Designing a nanobody against a Burkholderiales protein-tyrosine-phosphatase

The target is a protein-tyrosine-phosphatase from Burkholderiales, a type of enzyme that removes phosphate from tyrosine residues. The site in question spans helices, a short strand and neighbouring loops, with a mix of charged and nonpolar side chains.

Target sequence: MGFQMLEHQLAKTRVLFVCMGNVCRSPVAQAVFEKKLTQSGLAACIEVDSAGTGDHHVGQKPDSRSQHAAAFRGYSLIGQVARQITAEDFDHFDMILAMDWQNMRELQNLAPPQHRHKIELVMRYAQNSDDAEVPDPYYEEQHAFNKVVDYLEDAATGLLDVVKRRAPQPVAA

The binder is a 112-residue nanobody, starting from this sequence: EVQLVESGGGLVQAGGSLRLSCVASGIAALSFSLAWYRQPPGNERDWVATIRWRGTYYADSVKGRFTVSRDNAKNTLYLQMNSLEPEDTATYYCWDRAYEIWGQGTLVTVSS

A model of the two together, with the target as the first chain:
Amino acid sequence: MGFQMLEHQLAKTRVLFVCMGNVCRSPVAQAVFEKKLTQSGLAACIEVDSAGTGDHHVGQKPDSRSQHAAAFRGYSLIGQVARQITAEDFDHFDMILAMDWQNMRELQNLAPPQHRHKIELVMRYAQNSDDAEVPDPYYEEQHAFNKVVDYLEDAATGLLDVVKRRAPQPVAA
Amino acid sequence: EVQLVESGGGLVQAGGSLRLSCVASGIAALSFSLAWYRQPPGNERDWVATIRWRGTYYADSVKGRFTVSRDNAKNTLYLQMNSLEPEDTATYYCWDRAYEIWGQGTLVTVSS
């Protein structure tokens, strides 16, 4: 009995992580959350993607410092390529998770009014940190990139709990 | 176990076309973000194309010539390669992000 046998069973939740360039923070958020979904058996039914509000980095790989920090913690950014958010993304995704208030403001300006409720700060889901933002590490030392991973692991843990509670669990044979 | 198997590679003359396939087994469905990479002889793997739920994205060197697509019912990712050039010679790999797995590769050789 595979997931495919239930015609039209939709992805339970579709999650988009957003920062400005889609090269430093949102690729890490995607990789961290994808790993947690795979470890929980949800990779095929919870959709994850990332995007940027701007277009200056479209087609680029994630920032090498972010790749280093992620890889040190066991996360791969391989296969990610920066893209700009589109109008269709606001309709398609159920949750659109911003890294900081600047991302939030830009998303609110781009989103059709009926979809603005989908936009939240990703750190809303953090279980251990009170910080509202994932700080932009661009002008900082490697330690700041490592801290981004810490923030996003915290947020992704809480986010995983939310999406798990929504989904009926397949019975393992 | 989850496996990706590429096929469709071979020898082709410049200007020709090939269609690569990447078939998944051991999973109920391909993930939502899939990519093609290629590794030219003696070089590192380079990104070629990515497909997401609605959008496709291409490296500048292949834009307009290559088309990525997927068939979820067959758990298959495709790469249609047209107007092939000798510089396209490489081993082509598919990549599934959610499972963090590569296929074994399929060799494409483009002769001048």

Numbering runs sequentially along each chain, with no antibody scheme. All structures and binding effects here are computed estimates that experiments would have to confirm. Each step mutates the parent, meaning the best design so far. The starting design has no reliably predicted position on the target.

1. What leucine in place of Tyr99 in CDR3 does, basically, is reduce predicted binding. The mutation trades an aromatic ring and its hydroxyl for a smaller, branched side chain. Neither design docks convincingly, so there are no contacts to explain the loss. Tyr99 stays.

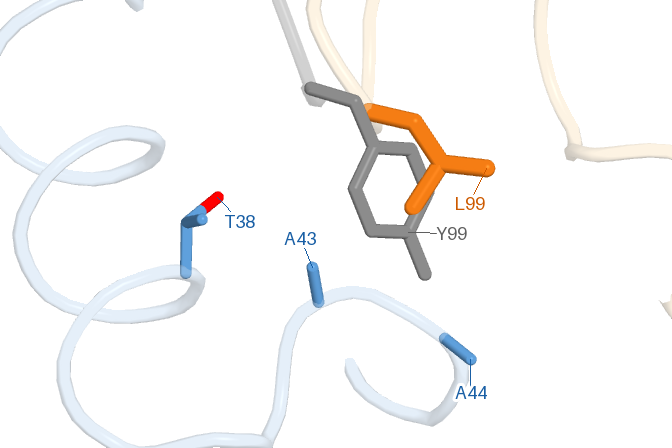
Leucine in place of Tyr99, with target Thr38, Ala43 and Ala44; in close-ups the old side chain is gray, the new one orange and the target's residues blue. Here and below, any dashes link polar atoms that lie close in one sampled model; some don't hold up in repeat predictions, and the text doesn't count them.

2. The variant with phenylalanine in place of Arg52 in CDR2 is predicted to engage the target less strongly than the parent does. Phenylalanine has neither arginine's charge nor its hydrogen-bond donors, but with both complexes uncertain, no particular contact can be blamed. Arg52 stays.

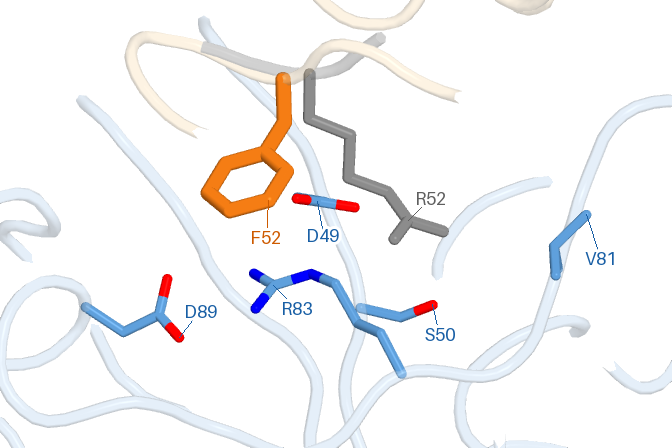
Phenylalanine in place of Arg52, with target Asp49, Val81 and Arg83.

3. The binder bearing tyrosine in place of Ala28 in CDR1 is predicted to engage the target more tightly than the parent does. A defined complex now emerges, yet Tyr28 makes no lasting contact with the target. Its effect may be indirect, perhaps on the shape of the loop. This becomes the parent.

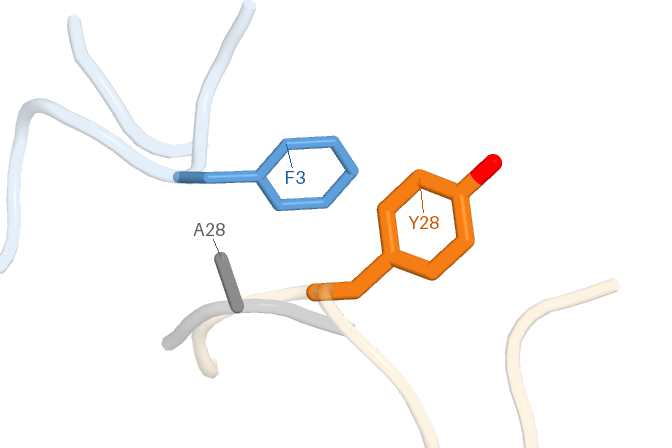
Tyrosine in place of Ala28, with target Phe3.

4. In comparison to the parent, the binder carrying proline in place of Tyr28, glycine in place of Arg54 and glutamine in place of Arg97 shows essentially no change in predicted affinity. Pro28 grazes target Ala44, while Gly54 loses the arginine's packing against target Glu88. In CDR3, Arg97 forms a salt bridge with target Glu34, hydrogen-bonds to the backbone of Ser76 and Ile78, and lies against Leu77 and Gln80; glutamine keeps only the Ser76 bond. The binder's Arg52 also loses a bond to the target's Ser50 backbone. The contacts do not explain why these losses cost so little. The parent is kept.

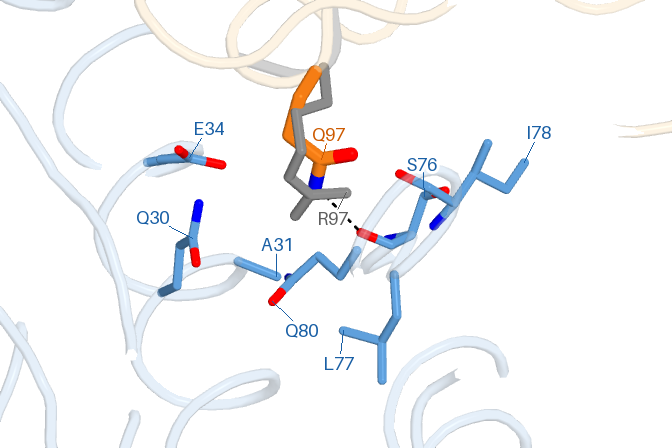
Glutamine in place of Arg97, with target Glu34, Ser76, Ile78 and Gln80.

5. The variant with tyrosine in place of Leu30 and leucine in place of Phe32 is likely to bind far less avidly than the parent, and it has no dependable docking position. Leu30 has no stable contact to lose, but Phe32 rests against target Lys12 and the stretch from Ala44 to Glu47. Leucine may cover that patch poorly, though the bulkier Tyr30 could also be responsible. Both mutations are dropped.

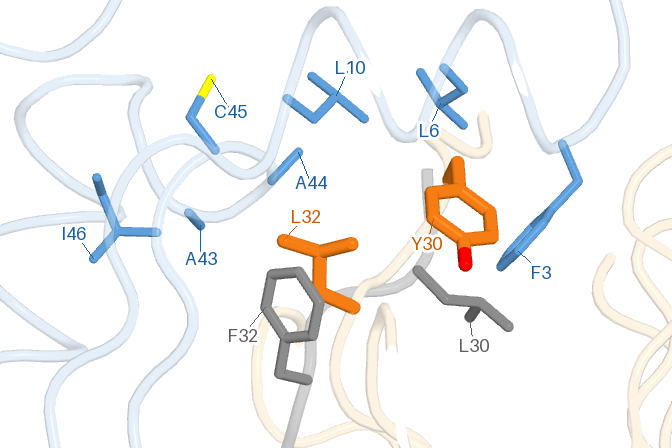
Leucine in place of Phe32 and tyrosine in place of Leu30, with target Ala44, Cys45 and Ile46.

6. What valine in place of Ser33, tyrosine in place of Arg52 and glutamate in place of Tyr99 do together is sharply reduce predicted binding. In the parent, Ser33 only brushes target Gln30 and Glu34, and Tyr99 packs against target Ala43. Arg52 forms a salt bridge with target Asp49 and bonds to the backbone of Ser50 and Val81, despite lying against the positive Arg83. The variant no longer docks reliably. Losing the salt bridge and putting a charge beside a nonpolar alanine are both plausible causes. The parent stands.

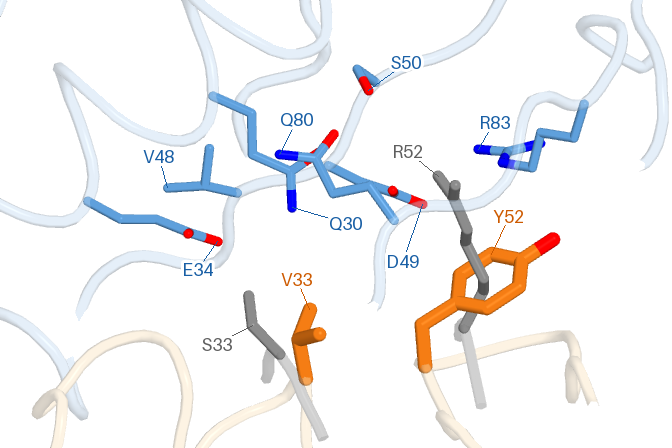
Tyrosine in place of Arg52 and valine in place of Ser33, with target Gln30, Glu34, Asp49 and Arg83.

7. The variant with proline in place of Trp53, glutamine in place of Arg97 and glutamine in place of Glu100 is predicted to engage the target more strongly than the parent does. Trp53 lies across target Glu88, Asp89, His92 and Phe93, hydrogen-bonding to Asp89, whereas Pro53 sits against target Glu47. The binder's Arg54 takes over part of the vacated patch, forming a salt bridge with Asp89, bonding to Thr86 and packing against His92, while Arg52 loses its backbone bonds.

   Gln97 hydrogen-bonds to target Glu34 instead of pairing charges with it, and Gln100 trades a salt bridge with target Lys35 for packing against Ser76. A better fit of CDR2 may outweigh the two lost charge pairs, but no mutation can be credited alone. All three carry forward.

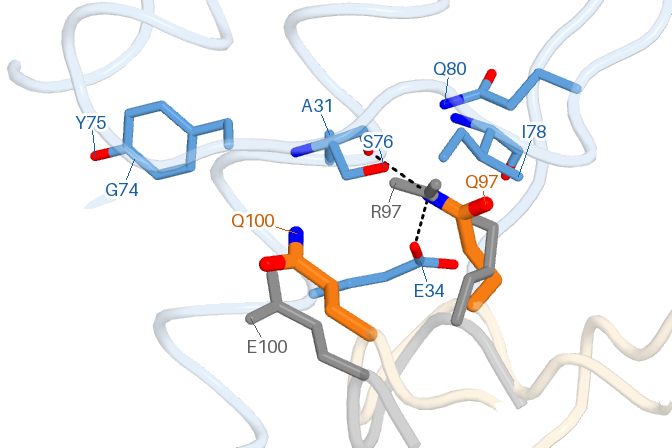
Glutamine in place of both Arg97 and Glu100, with target Glu34, Ser76 and Ile78.

8. The binder bearing tyrosine in place of Ala29 and asparagine in place of Ser33 is expected to engage the target more tightly than the parent does. Ala29 only skims target Ala44, while the larger tyrosine reaches target Met5, whose side chain suits an aromatic ring. Asn33 exchanges serine's hydrogen bond to target Gln30 for bonds to Glu34 and the Val48 backbone. Either could help, and both are kept.

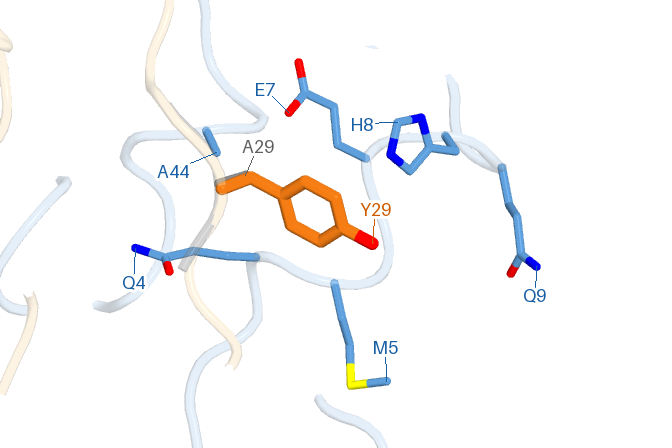
Tyrosine in place of Ala29, with target Met5, His8 and Ala44.

9. In comparison to the parent, the binder carrying tryptophan in place of Tyr28, isoleucine in place of Phe32 and tyrosine in place of Arg52 shows a large loss of predicted affinity, and its placement becomes uncertain. Tyr28 has no persistent contact, so the likelier causes are losing the Phe32 ring from the target's Ala44 to Glu47 stretch and losing the charge opposite target Asp49. None is kept.

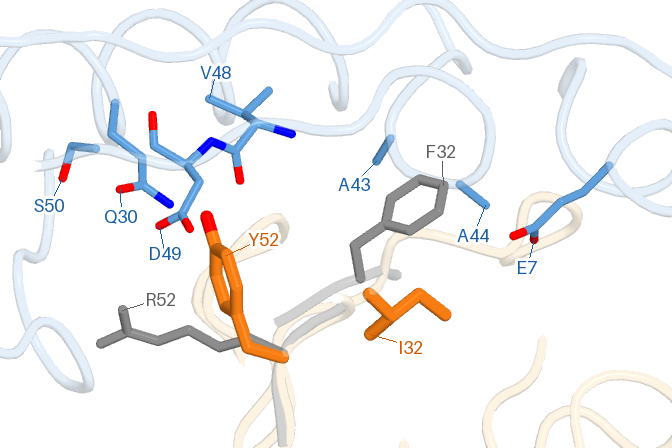
Isoleucine in place of Phe32 and tyrosine in place of Arg52, laid onto the parent's pose, with target Ala44 and Asp49.

10. The variant with glutamate in place of Ser31, lysine in place of Arg52 and threonine in place of Pro53 is likely to bind far less avidly than the parent. No clear complex is predicted. Lysine preserves the charge facing target Asp49, but glutamate brings a long, charged side chain to where serine just meets target Ala43 and Ala44. Threonine also removes the rigid ring that rests on target Glu47. The causes cannot be separated, and the parent stays.

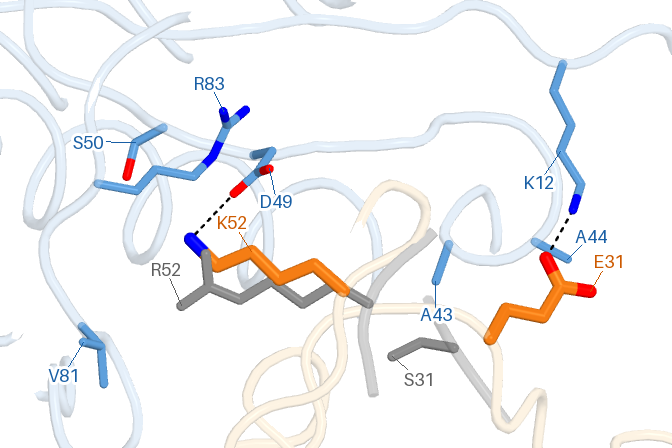
Lysine in place of Arg52 and glutamate in place of Ser31, with target Ala43, Ala44 and Asp49.

11. What proline in place of Phe32 does, basically, is cut predicted binding severely, leaving no well-defined complex. As a lone mutation, it shows that this parent depends on Phe32. Proline probably cannot span the surface from target Lys12 to Glu47, and it also restricts the CDR1 backbone. It is not adopted.

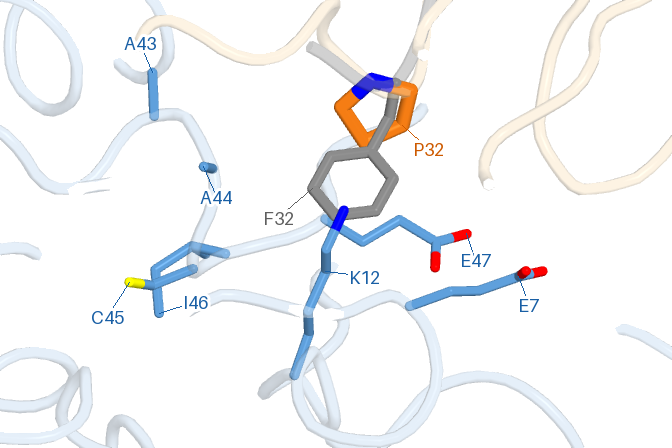
Proline in place of Phe32, with target Lys12 and Ala43 through Glu47.

12. The variant with proline in place of Tyr28 and glycine in place of Ser31 is predicted to engage the target less strongly than the parent does. Neither residue at position 28 holds a contact, and glycine gives up serine's light touch on target Ala43 and Ala44. Elsewhere, the binder's Trp47, Thr50 and Tyr57 gain contacts with target Val81, Gly79 and Arg83 respectively, while its Ala98 leaves target Glu34. The added contacts evidently do not compensate, so the parent stays.

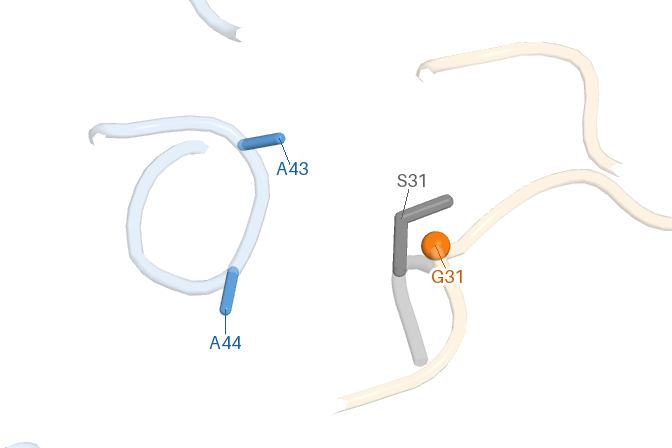
Glycine in place of Ser31, with target Ala43 and Ala44.

13. The binder bearing isoleucine in place of Leu30 and lysine in place of Arg52 is expected to engage the target less tightly than the parent does. Isoleucine grazes target Ala44 just as leucine does. Lysine keeps the salt bridge to target Asp49, packs against it and remains near the positive Arg83. So little changes that the contacts leave the loss unexplained. Both mutations are dropped.

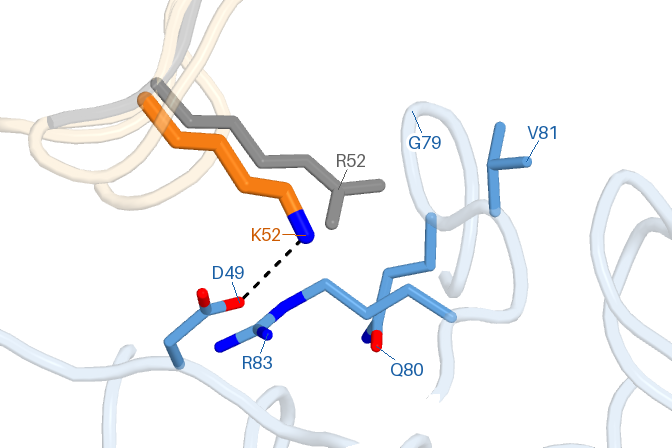
Lysine in place of Arg52, with target Asp49, Val81 and Arg83.

14. In comparison to the parent, the binder carrying phenylalanine in place of Arg52, lysine in place of Gln97 and valine in place of Gln100 shows a steep loss of predicted affinity and no settled position. Phenylalanine cannot form the salt bridge to target Asp49. Valine has no side-chain donor to replace Gln100's bond to the target's Ser76 backbone. Lysine might in principle pair with target Glu34, to which Gln97 hydrogen-bonds, but it does not rescue the combination. The parent is unchanged.

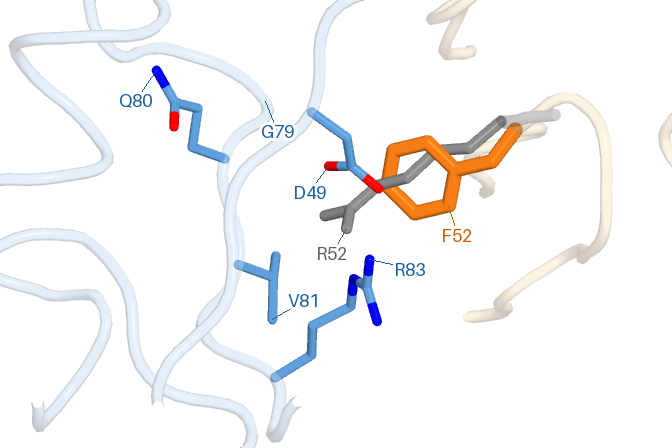
Phenylalanine in place of Arg52, laid onto the parent's pose, with target Asp49 and Arg83.

15. The variant with only glycine in place of Ser31 is likely to bind far less avidly than the parent. As in step 12, the faint contact with target Ala43 and Ala44 disappears, the binder's Ala98 leaves target Glu34, and its Trp47 and Thr50 gain contacts. Such a large loss from so light a contact suggests that glycine loosens CDR1. The milder loss in step 12 fits this, since the rigid Pro28 there could partly offset the flexibility. Ser31 stays.

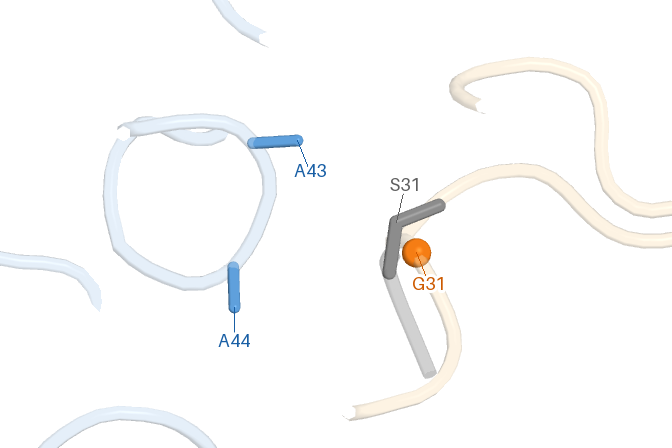
Glycine in place of Ser31, with target Ala43 and Ala44.

16. What proline in place of Tyr28, proline in place of Phe32 and threonine in place of Asn33 do together is boost predicted binding. Pro28 brushes target Ala44, and Pro32 retains only Glu47 from the phenylalanine's broad patch. Thr33 bonds to target Gln30 instead of Glu34 and Val48.

    The binder also shifts on the target. Its framework Tyr37 and CDR2 Thr50 gain hydrogen bonds to the backbone of target Ile78 and Gly79 respectively, and its framework Trp47 settles against Val81. Its Arg54 moves clear of the like-charged target Arg83, while its Trp95 and Gln97 lose bonds to Ile78 and Glu34. Pro32 alone is very damaging in step 11, so its effect depends on its neighbours. The three may reshape CDR1 to suit the new position, and all carry forward.

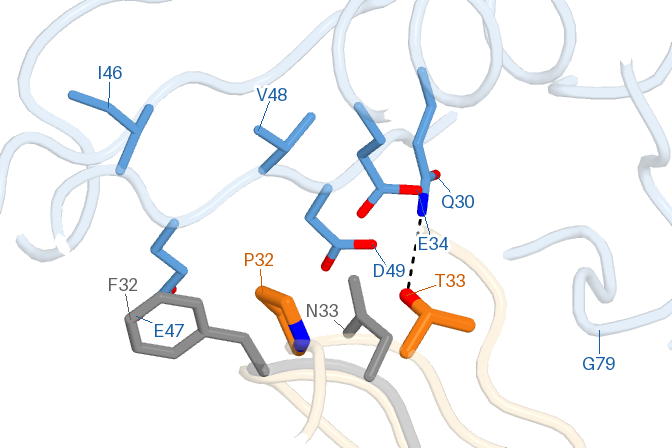
Proline in place of Phe32 and threonine in place of Asn33, with target Gln30, Glu34 and Glu47.

17. The variant with leucine in place of Arg54 and arginine in place of Gln97 is predicted to engage the target less strongly than the parent does. Leucine packs against target Glu88, Asp89 and His92, but loses arginine's salt bridge to Asp89 and its contact with Phe93. Arg97 regains the salt bridge to target Glu34, bonds to the Ile78 backbone instead of Gly79, and leaves Leu77. Nearby binder contacts rearrange too, and Arg52 loses a bond to target Gln30. An uncharged leucine beside two acidic residues may cost more than the restored salt bridge returns. Neither mutation is kept.

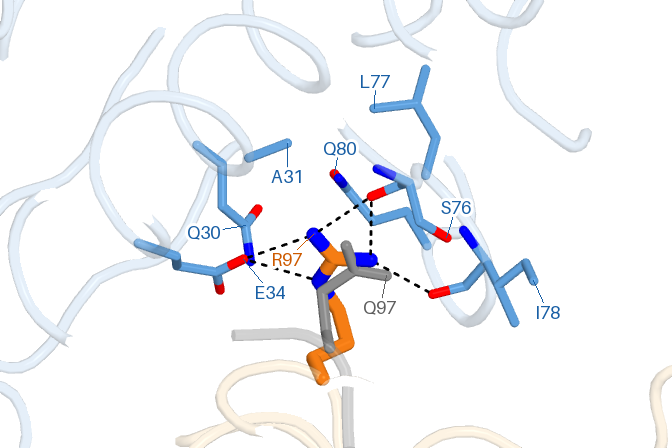
Arginine in place of Gln97, with target Glu34, Ser76, Ile78 and Gln80.

18. The binder bearing aspartate in place of Thr50 and glutamate in place of Arg54 is expected to engage the target far less tightly than the parent does, with no trustworthy docking position. Aspartate removes the hydroxyl of a residue that bonds to the target's Gly79 backbone. Glutamate reverses the charge facing target Asp89, probably turning attraction into repulsion. Either could account for the loss, and both are dropped.

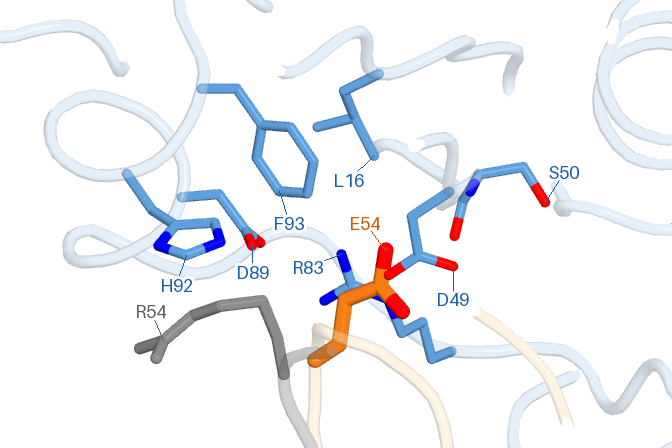
Glutamate in place of Arg54, laid onto the parent's pose, with target Asp49, Asp89, His92 and Phe93.

The best design overall comes from step 16. It has a confidently modelled interface and is predicted to bind far better than the start, from which it differs at Pro28, Tyr29, Pro32, Thr33, Pro53, Gln97 and Gln100.

Final sequence: EVQLVESGGGLVQAGGSLRLSCVASGIPYLSPTLAWYRQPPGNERDWVATIRPRGTYYADSVKGRFTVSRDNAKNTLYLQMNSLEPEDTATYYCWDQAYQIWGQGTLVTVSS

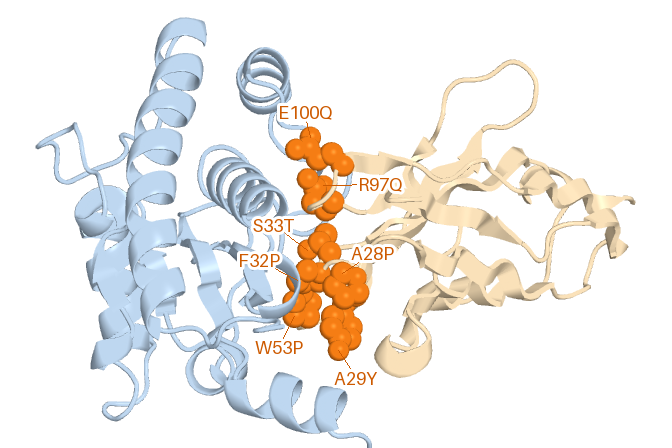
The whole final complex, with the target pale blue, the binder pale orange and the side chains that differ from the start as orange spheres.

For this target, the predictions favor positive charge in CDR2, with Arg52 facing target Asp49 and Arg54 facing Asp89, and a compact Pro53 between them against Glu47. Along the target's Gly74 to Val81 loop, they favor side chains that hydrogen-bond to exposed backbone: the binder's Tyr37, Thr50, Gln97 and Gln100. Its aromatic Trp47, Trp95 and Trp102 pack against that same loop, and its Tyr57 and Tyr99 cover target Arg83 and Ala43, though most of these aromatics are untested by mutation. CDR1 is best treated as a unit, with Pro28, Pro32 and Thr33 together, Ser31 retained and Tyr29 against target Ala44.

The predictions argue against glycine at binder position 31, replacing Phe32 with a smaller residue without also changing positions 28 and 33, and aromatics at 52. From combined mutations only, they also disfavor lysine at 52 and acidic residues at 50 and 54. Extra contacts or salt bridges are not enough in themselves, since predicted binding depends on how the loops fit together.